# Side-chain recognition in a minibinder for adenosylcobinamide kinase

The target was adenosylcobinamide kinase from Peptostreptococcus.

Target sequence: MGEIIFVSGGISSGKSDFAERLCNNKKEKTLYIATSVPFDSEMKEKKRKHLEKRASKNWDILERYKDLYKVVKEIDKKYDIVLLDCLTMMVSNLIFHEEHDFDAKDIKESNKKAKMVKEEFEKLIDEIKKTNTSFVIVTNEIGLGGISENRLTRFFSQLCGEINQLFAAISNEAYLVVSGIAIKIK

Starting binder: SDLEEKKEKLQLYKALIEIYIMNGSMDEAESKVDNYVDAALDAGMTKEEAYKEIDDIADKFLN

Folding the sequences together gives this model.
Amino acid sequence: MGEIIFVSGGISSGKSDFAERLCNNKKEKTLYIATSVPFDSEMKEKKRKHLEKRASKNWDILERYKDLYKVVKEIDKKYDIVLLDCLTMMVSNLIFHEEHDFDAKDIKESNKKAKMVKEEFEKLIDEIKKTNTSFVIVTNEIGLGGISENRLTRFFSQLCGEINQLFAAISNEAYLVVSGIAIKIK
Amino acid sequence: SDLEEKKEKLQLYKALIEIYIMNGSMDEAESKVDNYVDAALDAGMTKEEAYKEIDDIADKFLN
């Protein structure tokens, strides 16, 4: 089983740069998984320029947030390292990909959505554990940012905290990045 | 039901802005500002009130 490294931090903490250095490699083949997928042509152009930076490192790129567990076996055949960027964006995309039908006032619907999202991540974890590929997993430390008055935002924040705990628990190493400095917390 | 539906739409776009900021995705957050303002106007807010709330959100997470 490969290494699982969990990297957490706030906005502009340097967490992505740190995670990239962990993947900067040696002779290993790296896949960058972007869980942010643009919804319009303007966002596609901005994202393309951002991803060109990763392409200069000779990394392959996969833009995907849904059913990711289904492709882990094929990833294991081709890559030594995966940089997964990031968990909390994957959470937001799984919640809001059909945003017009979501109603956070209905507690039953919120619990059902949370269960579906958690199951998606549990399946992903199960597949990752079967691989020889190392995973560097980037996330945002949502819990340090205070409590929103908005129920949907609190629902998102709570679910992100639960998902972060799942991945930190299975990690071999965990880091909190603050002001460009990585602090090993596991 | 019409006013309640407009308020729900307003809360959805407010949440999307907050969530994209929490994800560090400022371009995505910005892309929802017009949707928020339109929903705020439909719900009976003034344009000034809508932009003040966006500024308050930004101050909360970016200051």
């Amino acid at each position: 089983m490969g290494e699982i490294i969990f990297v957490s931090g706030g906005i502009s903490s340097g967490k992505s740069d740190f995670a990239e250095r962990l993947c900067n490699n040696k002779k290993e083949k790296t896949l960058y998984i972007a869980t942010s997928v643009p919804f319009d042509s303007e966002m596609k152009e901005k994202k393309r320029k951002h991803l060109e930076k990763r392409a200069s490192k000779n990394w392959d790129i996969l833009e995907r947030y849904k059913d990711l567990y289904k492709v882990v076996k094929e990833i294991d055949k081709k890559y030594d390292i995966v940089l997964l960027d990031c968990l909390t964006m994957m959470v937001s995309n799984l919640i809001f990909h059909e945003e017009h039908d979501f109603d956070a006032k209905d507690i039953k619907e919120s619990n059902k959505k949370a269960k579906m999202v958690k199951e998606e991540f549990e399946k992903l974890i199960d597949e990752i554990k079967k691989t020889n590929t190392s995973f560097v997993i980037v996330t945002n430390e949502i819990g340090l940012g205070g409590i929103s008055e908005n129920r949907l935002t609190r629902f998102f924040s709570q679910l992100c905290g639960e998902i972060n705990q799942l991945f930190a628990a299975i990690s071999n190493e965990a880091y909190l990045v603050v002001s460009g400095i990585a602090i090993k917390i596991k | 039901s019409d006013l309640e539906e407009k308020k729900e739409k307003l809360q959805l776009y407010k949440a999307l802005i907050e969530i994209y900021i929490m994800n560090g995705s400022m371009d995505e957050a910005e892309s929802k500002v017009d949707n928020y303002v339109d929903a705020a106007l439909d719900a009976g807010m003034t344009k000034e009130e809508a932009y003040k709330e966006i500024d308050d959100i930004a101050d909360k997470f970016l200051n």

All structures and binding effects below were computed with a model rather than measured.

## L12F/E18R/F61K

In the binder's first helix, L12 packed against target F96, and E18 hydrogen-bonded to target S148 and T153. Binder F61, in the third helix, grazed target I11. Predicted affinity fell sharply, and no reliable complex emerged. Reversing the charge at 18 may have disrupted its hydrogen bonds. The starting binder remained the template, the best design so far, on which each variant was built.

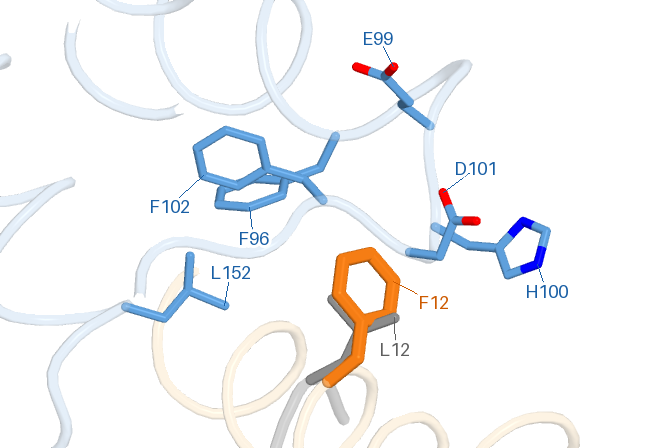
L12F near target F96 and L152, with the old side chain gray, the new one orange and target residues blue. Each close-up shows one of several predicted models, with close polar atoms joined by dashes; the text follows the consensus of the predictions, so the two can differ.

## L12F/E18L/F61L

The same binder positions changed, this time with leucine at 18 and 61. The combination was also predicted to be severely damaging and gave no dependable pose. Leucine cannot reproduce glutamate's hydrogen bonds, although either accompanying edit could have contributed.

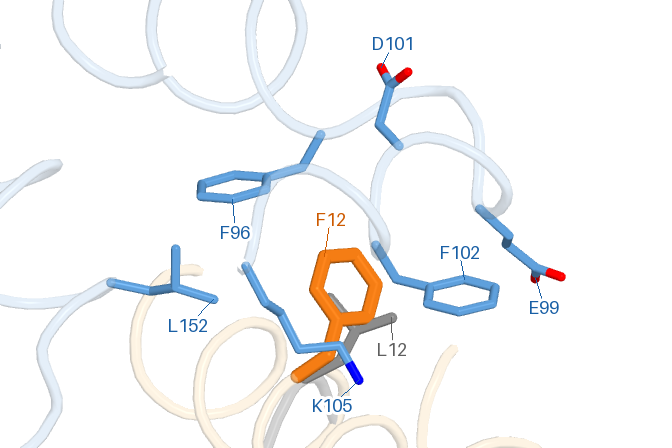
L12F beside target F96, F102 and L152.

## E18Q/I19F/M22I

Alongside E18 in the first helix, binder I19 lay against target F96, T153 and F156, and M22 against target I142, T153 and F156. By the model, this variant was far less likely to bind, and its placement was uncertain. An aromatic ring and a branched side chain may have fitted this largely hydrophobic patch poorly.

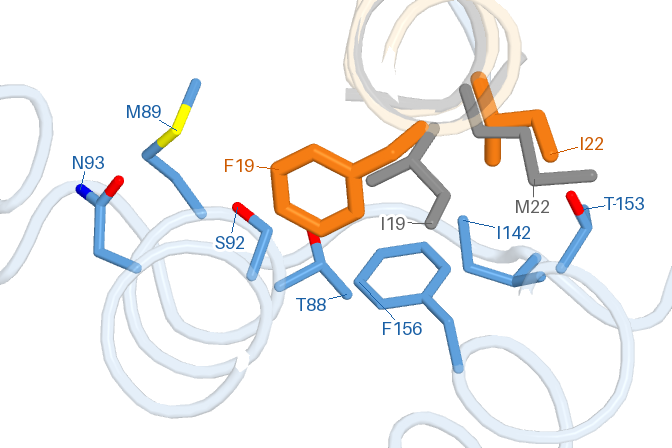
I19F/M22I laid onto the template's pose, near target I142, T153 and F156.

## I19H/G24Y

Histidine replaced the packed I19, and tyrosine replaced G24, a binder loop residue that brushed target I11. Predicted affinity dropped steeply, leaving no credible pose. Either a polar ring among hydrophobic neighbours or the loss of glycine's flexibility could account for this.

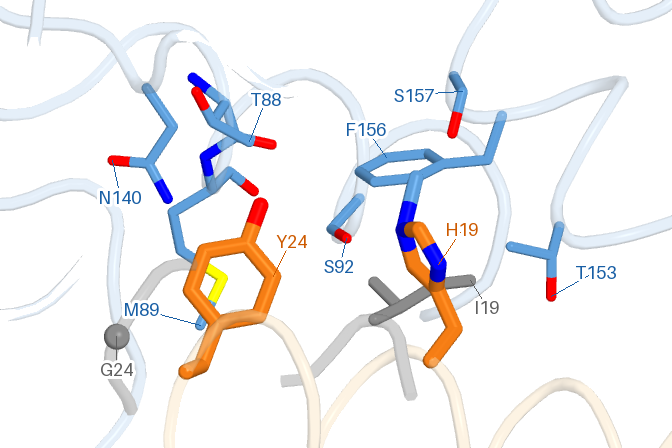
I19H/G24Y with target M89, T153 and F156.

## Q11Y/L16V

Both sites lay in the binder's first helix, where Q11 hydrogen-bonded to target N150 and L16 leaned on target F96. The pair was predicted to be strongly damaging. Y11 packed on target N150 and L152 and bonded to the backbone of R151, but the N150 hydrogen bonds disappeared. V16 still reached F96, though valine is shorter and less suited to helices.

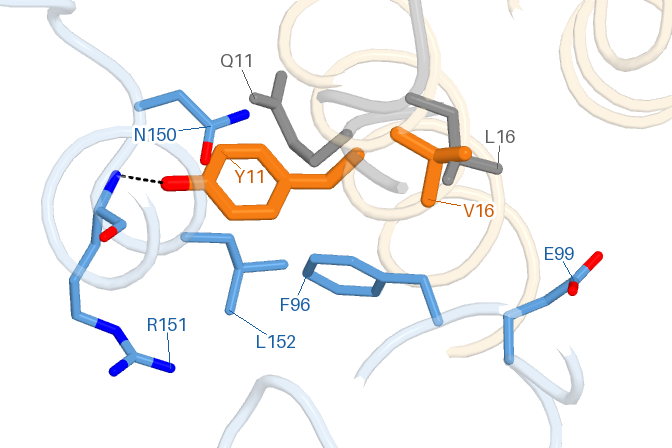
Q11Y/L16V near target F96, N150 and R151.

## L12Y/S31A

Binder L12 rested on target F96, while S31, in the second helix, had no steady partner. Predicted affinity rose, and this variant became the template.

Y12 kept F96, extended its packing to target D101, F102, D106, I107 and L152, and hydrogen-bonded to D106 and the D101 backbone. Binder A31 and E28 now packed against target F39, and binder Y13 bonded to the target F102 backbone. Tyrosine's ring and hydroxyl plausibly suited a site that mixed hydrophobic and polar groups, but the two edits were not tested separately.

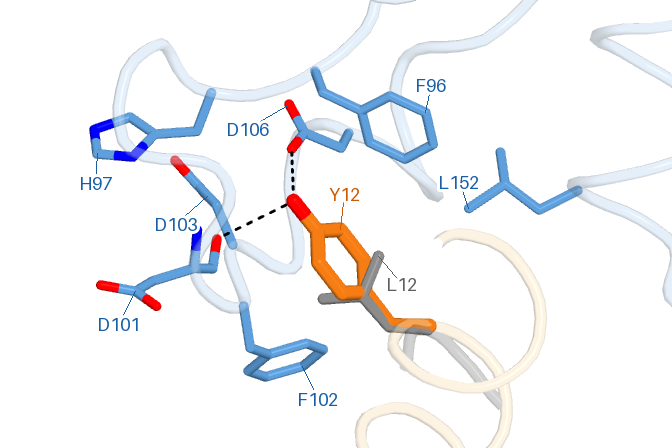
L12Y among target F96, D101, F102 and D106.

## Y13A/E18A/A31M

Binder Y13 engaged target F102, E18 bonded to target S148 and T153, and A31 met target F39. The model judged binding far less likely and found no trustworthy arrangement. The alanines removed hydrogen-bonding groups, while methionine may have been too long for the space beside F39.

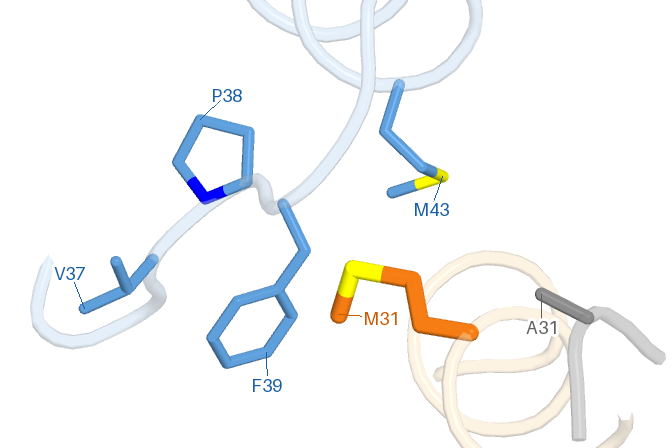
A31M next to target F39 and M43.

## E8M/N35D

Binder E8, in the first helix, packed on target F102, and N35, in the second, skimmed target D101. Predicted affinity fell. M8 lay against target D103 instead, D35 had no stable partner, and binder K9 and Y12 lost their packing on F102. A loosened hold on this acidic target segment, perhaps encouraged by the new aspartate, was a possible cause.

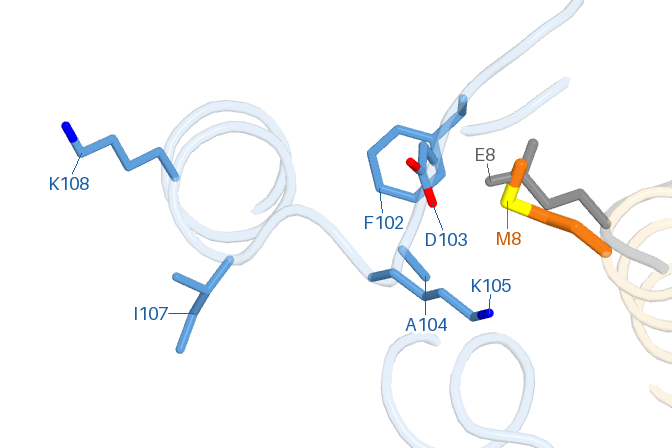
M8, from the E8M edit, near target F102 and D103.

## L16S/M22R

Binder L16 contacted target F96 and H100, while M22 covered target I142, T153 and F156. These edits were predicted to be highly damaging. S16 retained only F96. R22 bonded to the backbone of target G145 and G146 and kept T153, but left I142 and F156. The new hydrogen bonds apparently did not repay the lost nonpolar packing.

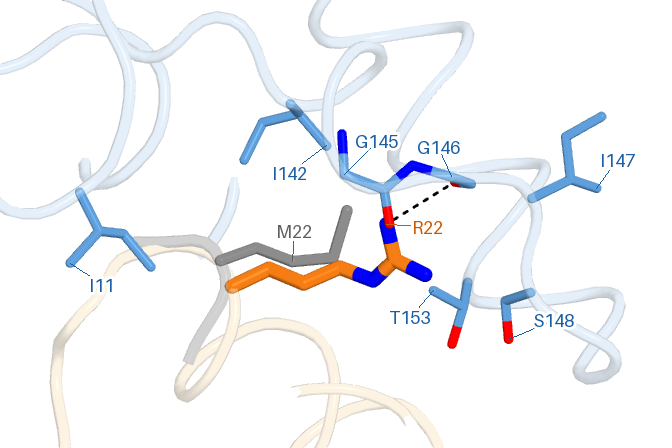
M22R near target I142, G145, G146 and T153.

## A15L/K32H

In the first helix, binder A15 touched target L152. In the second, K32 packed on target F39 and H100, bonded to the H100 backbone and formed a salt bridge with D101. Predicted affinity fell substantially.

L15 reached target F96, I147, L152, T153 and F156, yet binder Q11 lost its hydrogen bonds to target N150. H32 kept the packing but not the polar links. Leucine may have wedged the helix out of position, so that more contact did not mean a better fit.

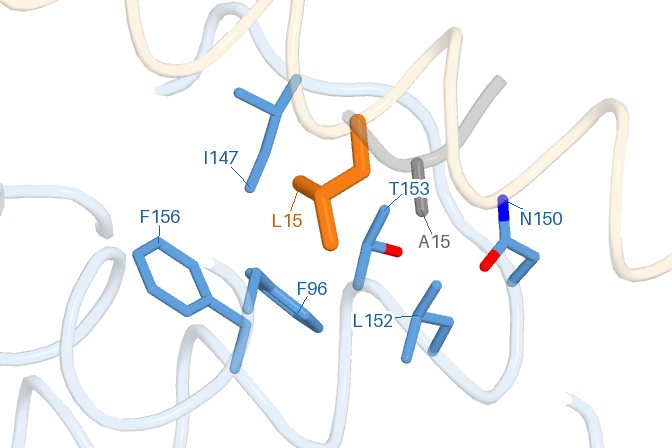
A15L among target F96, I147, L152 and F156.

## Y20S/K32Y

Binder Y20, in the first helix, packed on target F39 and hydrogen-bonded to H100, both also partners of binder K32. The edits were predicted to be tolerated, with no clear gain, and the template stayed. S20 made no steady contact, Y32 packed on F39, and binder E8 gained a salt bridge to target K105. The new ring may have compensated for the one removed.

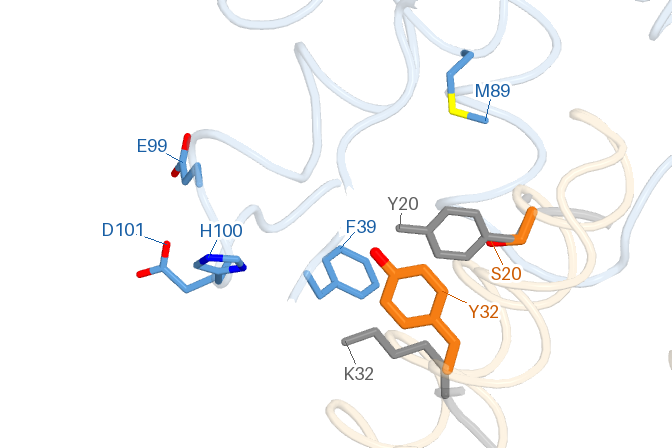
Y20S/K32Y around target F39, H100 and D101.

## A15S/I21V

Binder A15 sat against target L152, and I21, further along the helix, only grazed target I11. By the model, binding became less likely. S15 added a hydrogen bond to target T153, and V21 remained peripheral. However, binder Q11 lost its backbone bond to target N150, and M22 lost target F156. Even a hydroxyl at 15 may have disturbed the helix's seating.

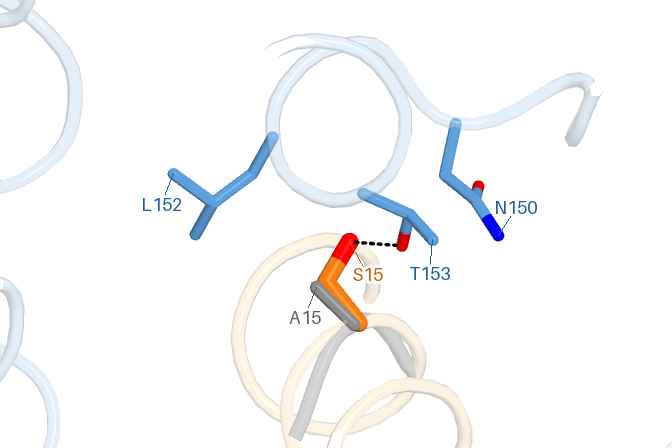
A15S beside target N150, L152 and T153.

## K6R/K14E/S25A

In the binder's first helix, K6 had no steady partner and K14 scarcely reached target N150. Binder S25, in the loop, brushed target M89. The combination was predicted to be advantageous and became the new template.

E14 hydrogen-bonded to N150, while R6 and A25 gained no contacts. Binder Y12 lost target I107, and M22 lost target F156. A carboxylate accepting a bond from the asparagine amide offered the most visible explanation, though no variant isolated it.

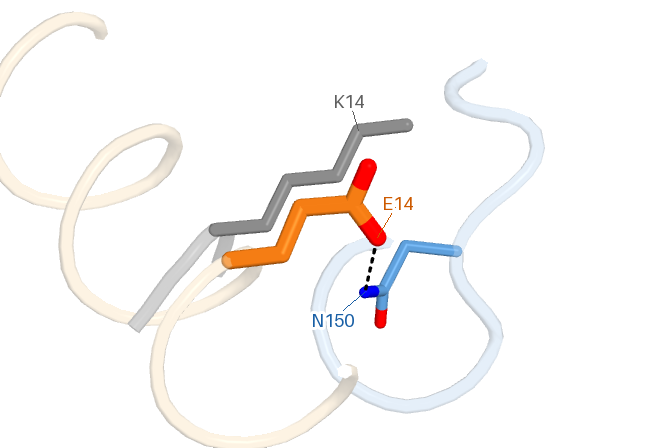
K14E beside target N150.

## Y12N/N23A

Binder Y12 now packed on target F96 and H100. N23, at the end of the first helix, packed on target T88 and M89 and hydrogen-bonded to T88, S92, N140 and the M89 backbone. Predicted affinity declined steeply. A23 preserved the packing but none of those bonds. N12 touched target L152 and bonded to the F102 backbone, abandoning F96 and H100. Losing the amide network and the aromatic ring probably both mattered.

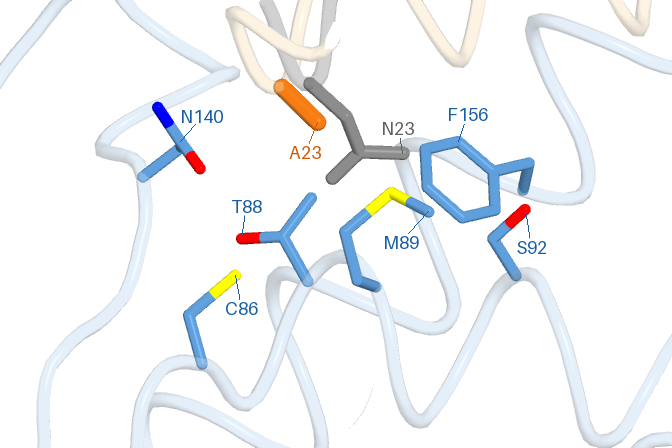
N23A near target T88, M89, S92 and N140.

## A15L/I21K/M22V

Binder A15 met target L152, I21 lay at the fringe near target I11, and M22 packed on target I142 and T153. The variant was far less likely to bind, by the model, and could not be placed reliably. Crowding at 15 and a shortened reach at 22 were plausible causes.

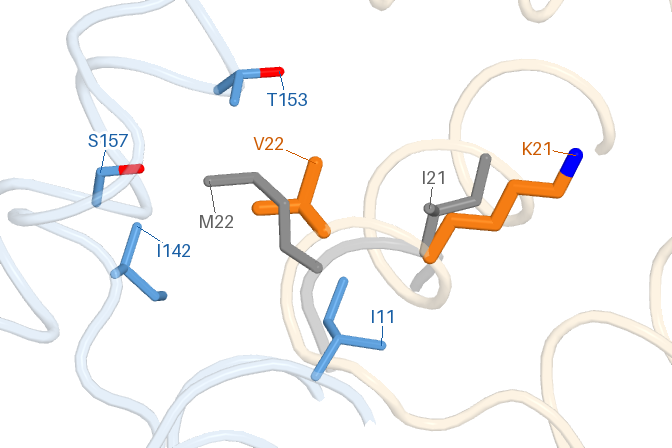
I21K/M22V near target I11, I142 and T153.

## A15S/K32E

Binder A15 again faced target L152, while K32 in this template packed only on target F39. Predicted affinity decreased. S15 once more bonded to target T153, but E32 found no steady partner and binder A31 lost F39. The second helix may have loosened, although serine at 15 had accompanied a decline before.

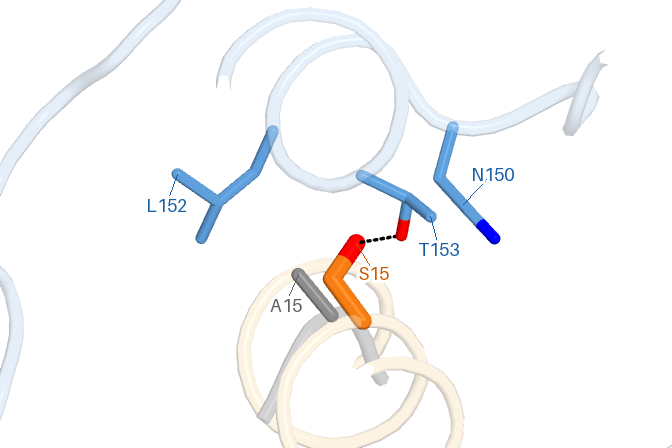
A15S with target L152 and T153.

## E8D/Q11L

Binder E8 now lacked a stable contact, and Q11 bonded through its backbone to target N150. Predicted affinity was essentially unchanged, so the template was retained. L11 kept that bond, which needs no particular side chain, and packed on target N150 and R151. D8 formed salt bridges with target K105 and R151 but approached D103, so attraction and repulsion may have cancelled.

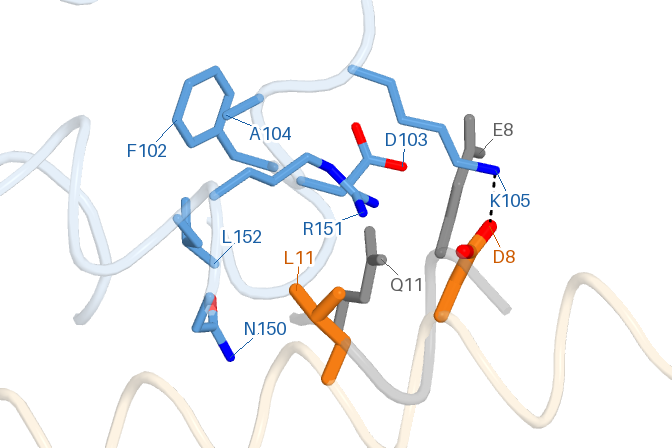
E8D/Q11L near target D103, K105, N150 and R151.

## I19Y/Y20I

Binder I19 packed against target F96, T153 and F156, and Y20 against target F39 and M89. The edits were predicted to be very damaging, and no convincing complex formed. As with phenylalanine and histidine, a ring at 19 may not have fitted, though each came with other edits.

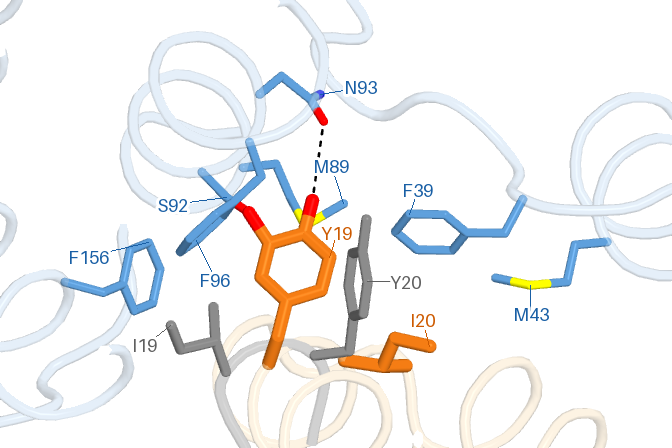
I19Y/Y20I among target F39, M89, F96 and F156.

## What the predictions favored

The best design carried K6R/L12Y/K14E/S25A/S31A. It had a confidently modelled interface and was predicted to bind far better than the starting binder.

Final binder: SDLEERKEKLQYYEALIEIYIMNGAMDEAEAKVDNYVDAALDAGMTKEEAYKEIDDIADKFLN

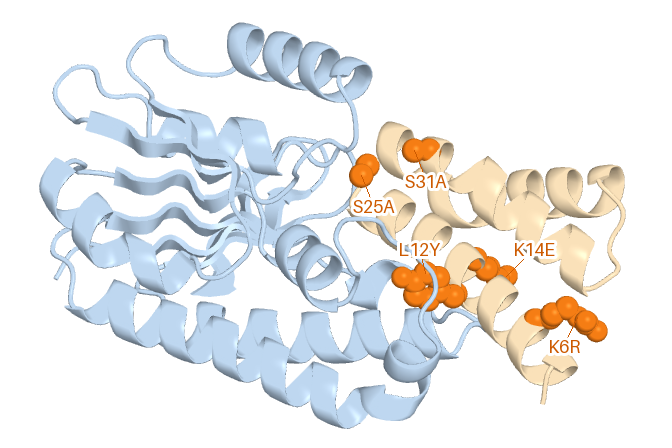
The final complex, with the target pale blue, the binder pale orange and side chains changed from the start as orange spheres.

Because edits always came in groups, the preferences at single positions remained inferences. The binder's first helix carried most of the interface. The predictions favored tyrosine at 12 and leucine at 16 against target F96, a small alanine at 15 against L152, isoleucine at 19 against F96, T153 and F156, and methionine at 22 against I142 and T153.

Polar side chains flanked this packing: binder E14 bonded to target N150, E18 to S148 and T153, and N23 to T88, S92 and N140. In the second helix, binder D27 paired with target K46, while E28, A31 and K32 joined Y20 around target F39.

Binder positions 8, 11, 20 and 32 accepted some paired changes. The predictions argued against enlarging A15, placing a ring at 19, shortening L16, or replacing E18, M22 or N23, even where a replacement offered new contacts.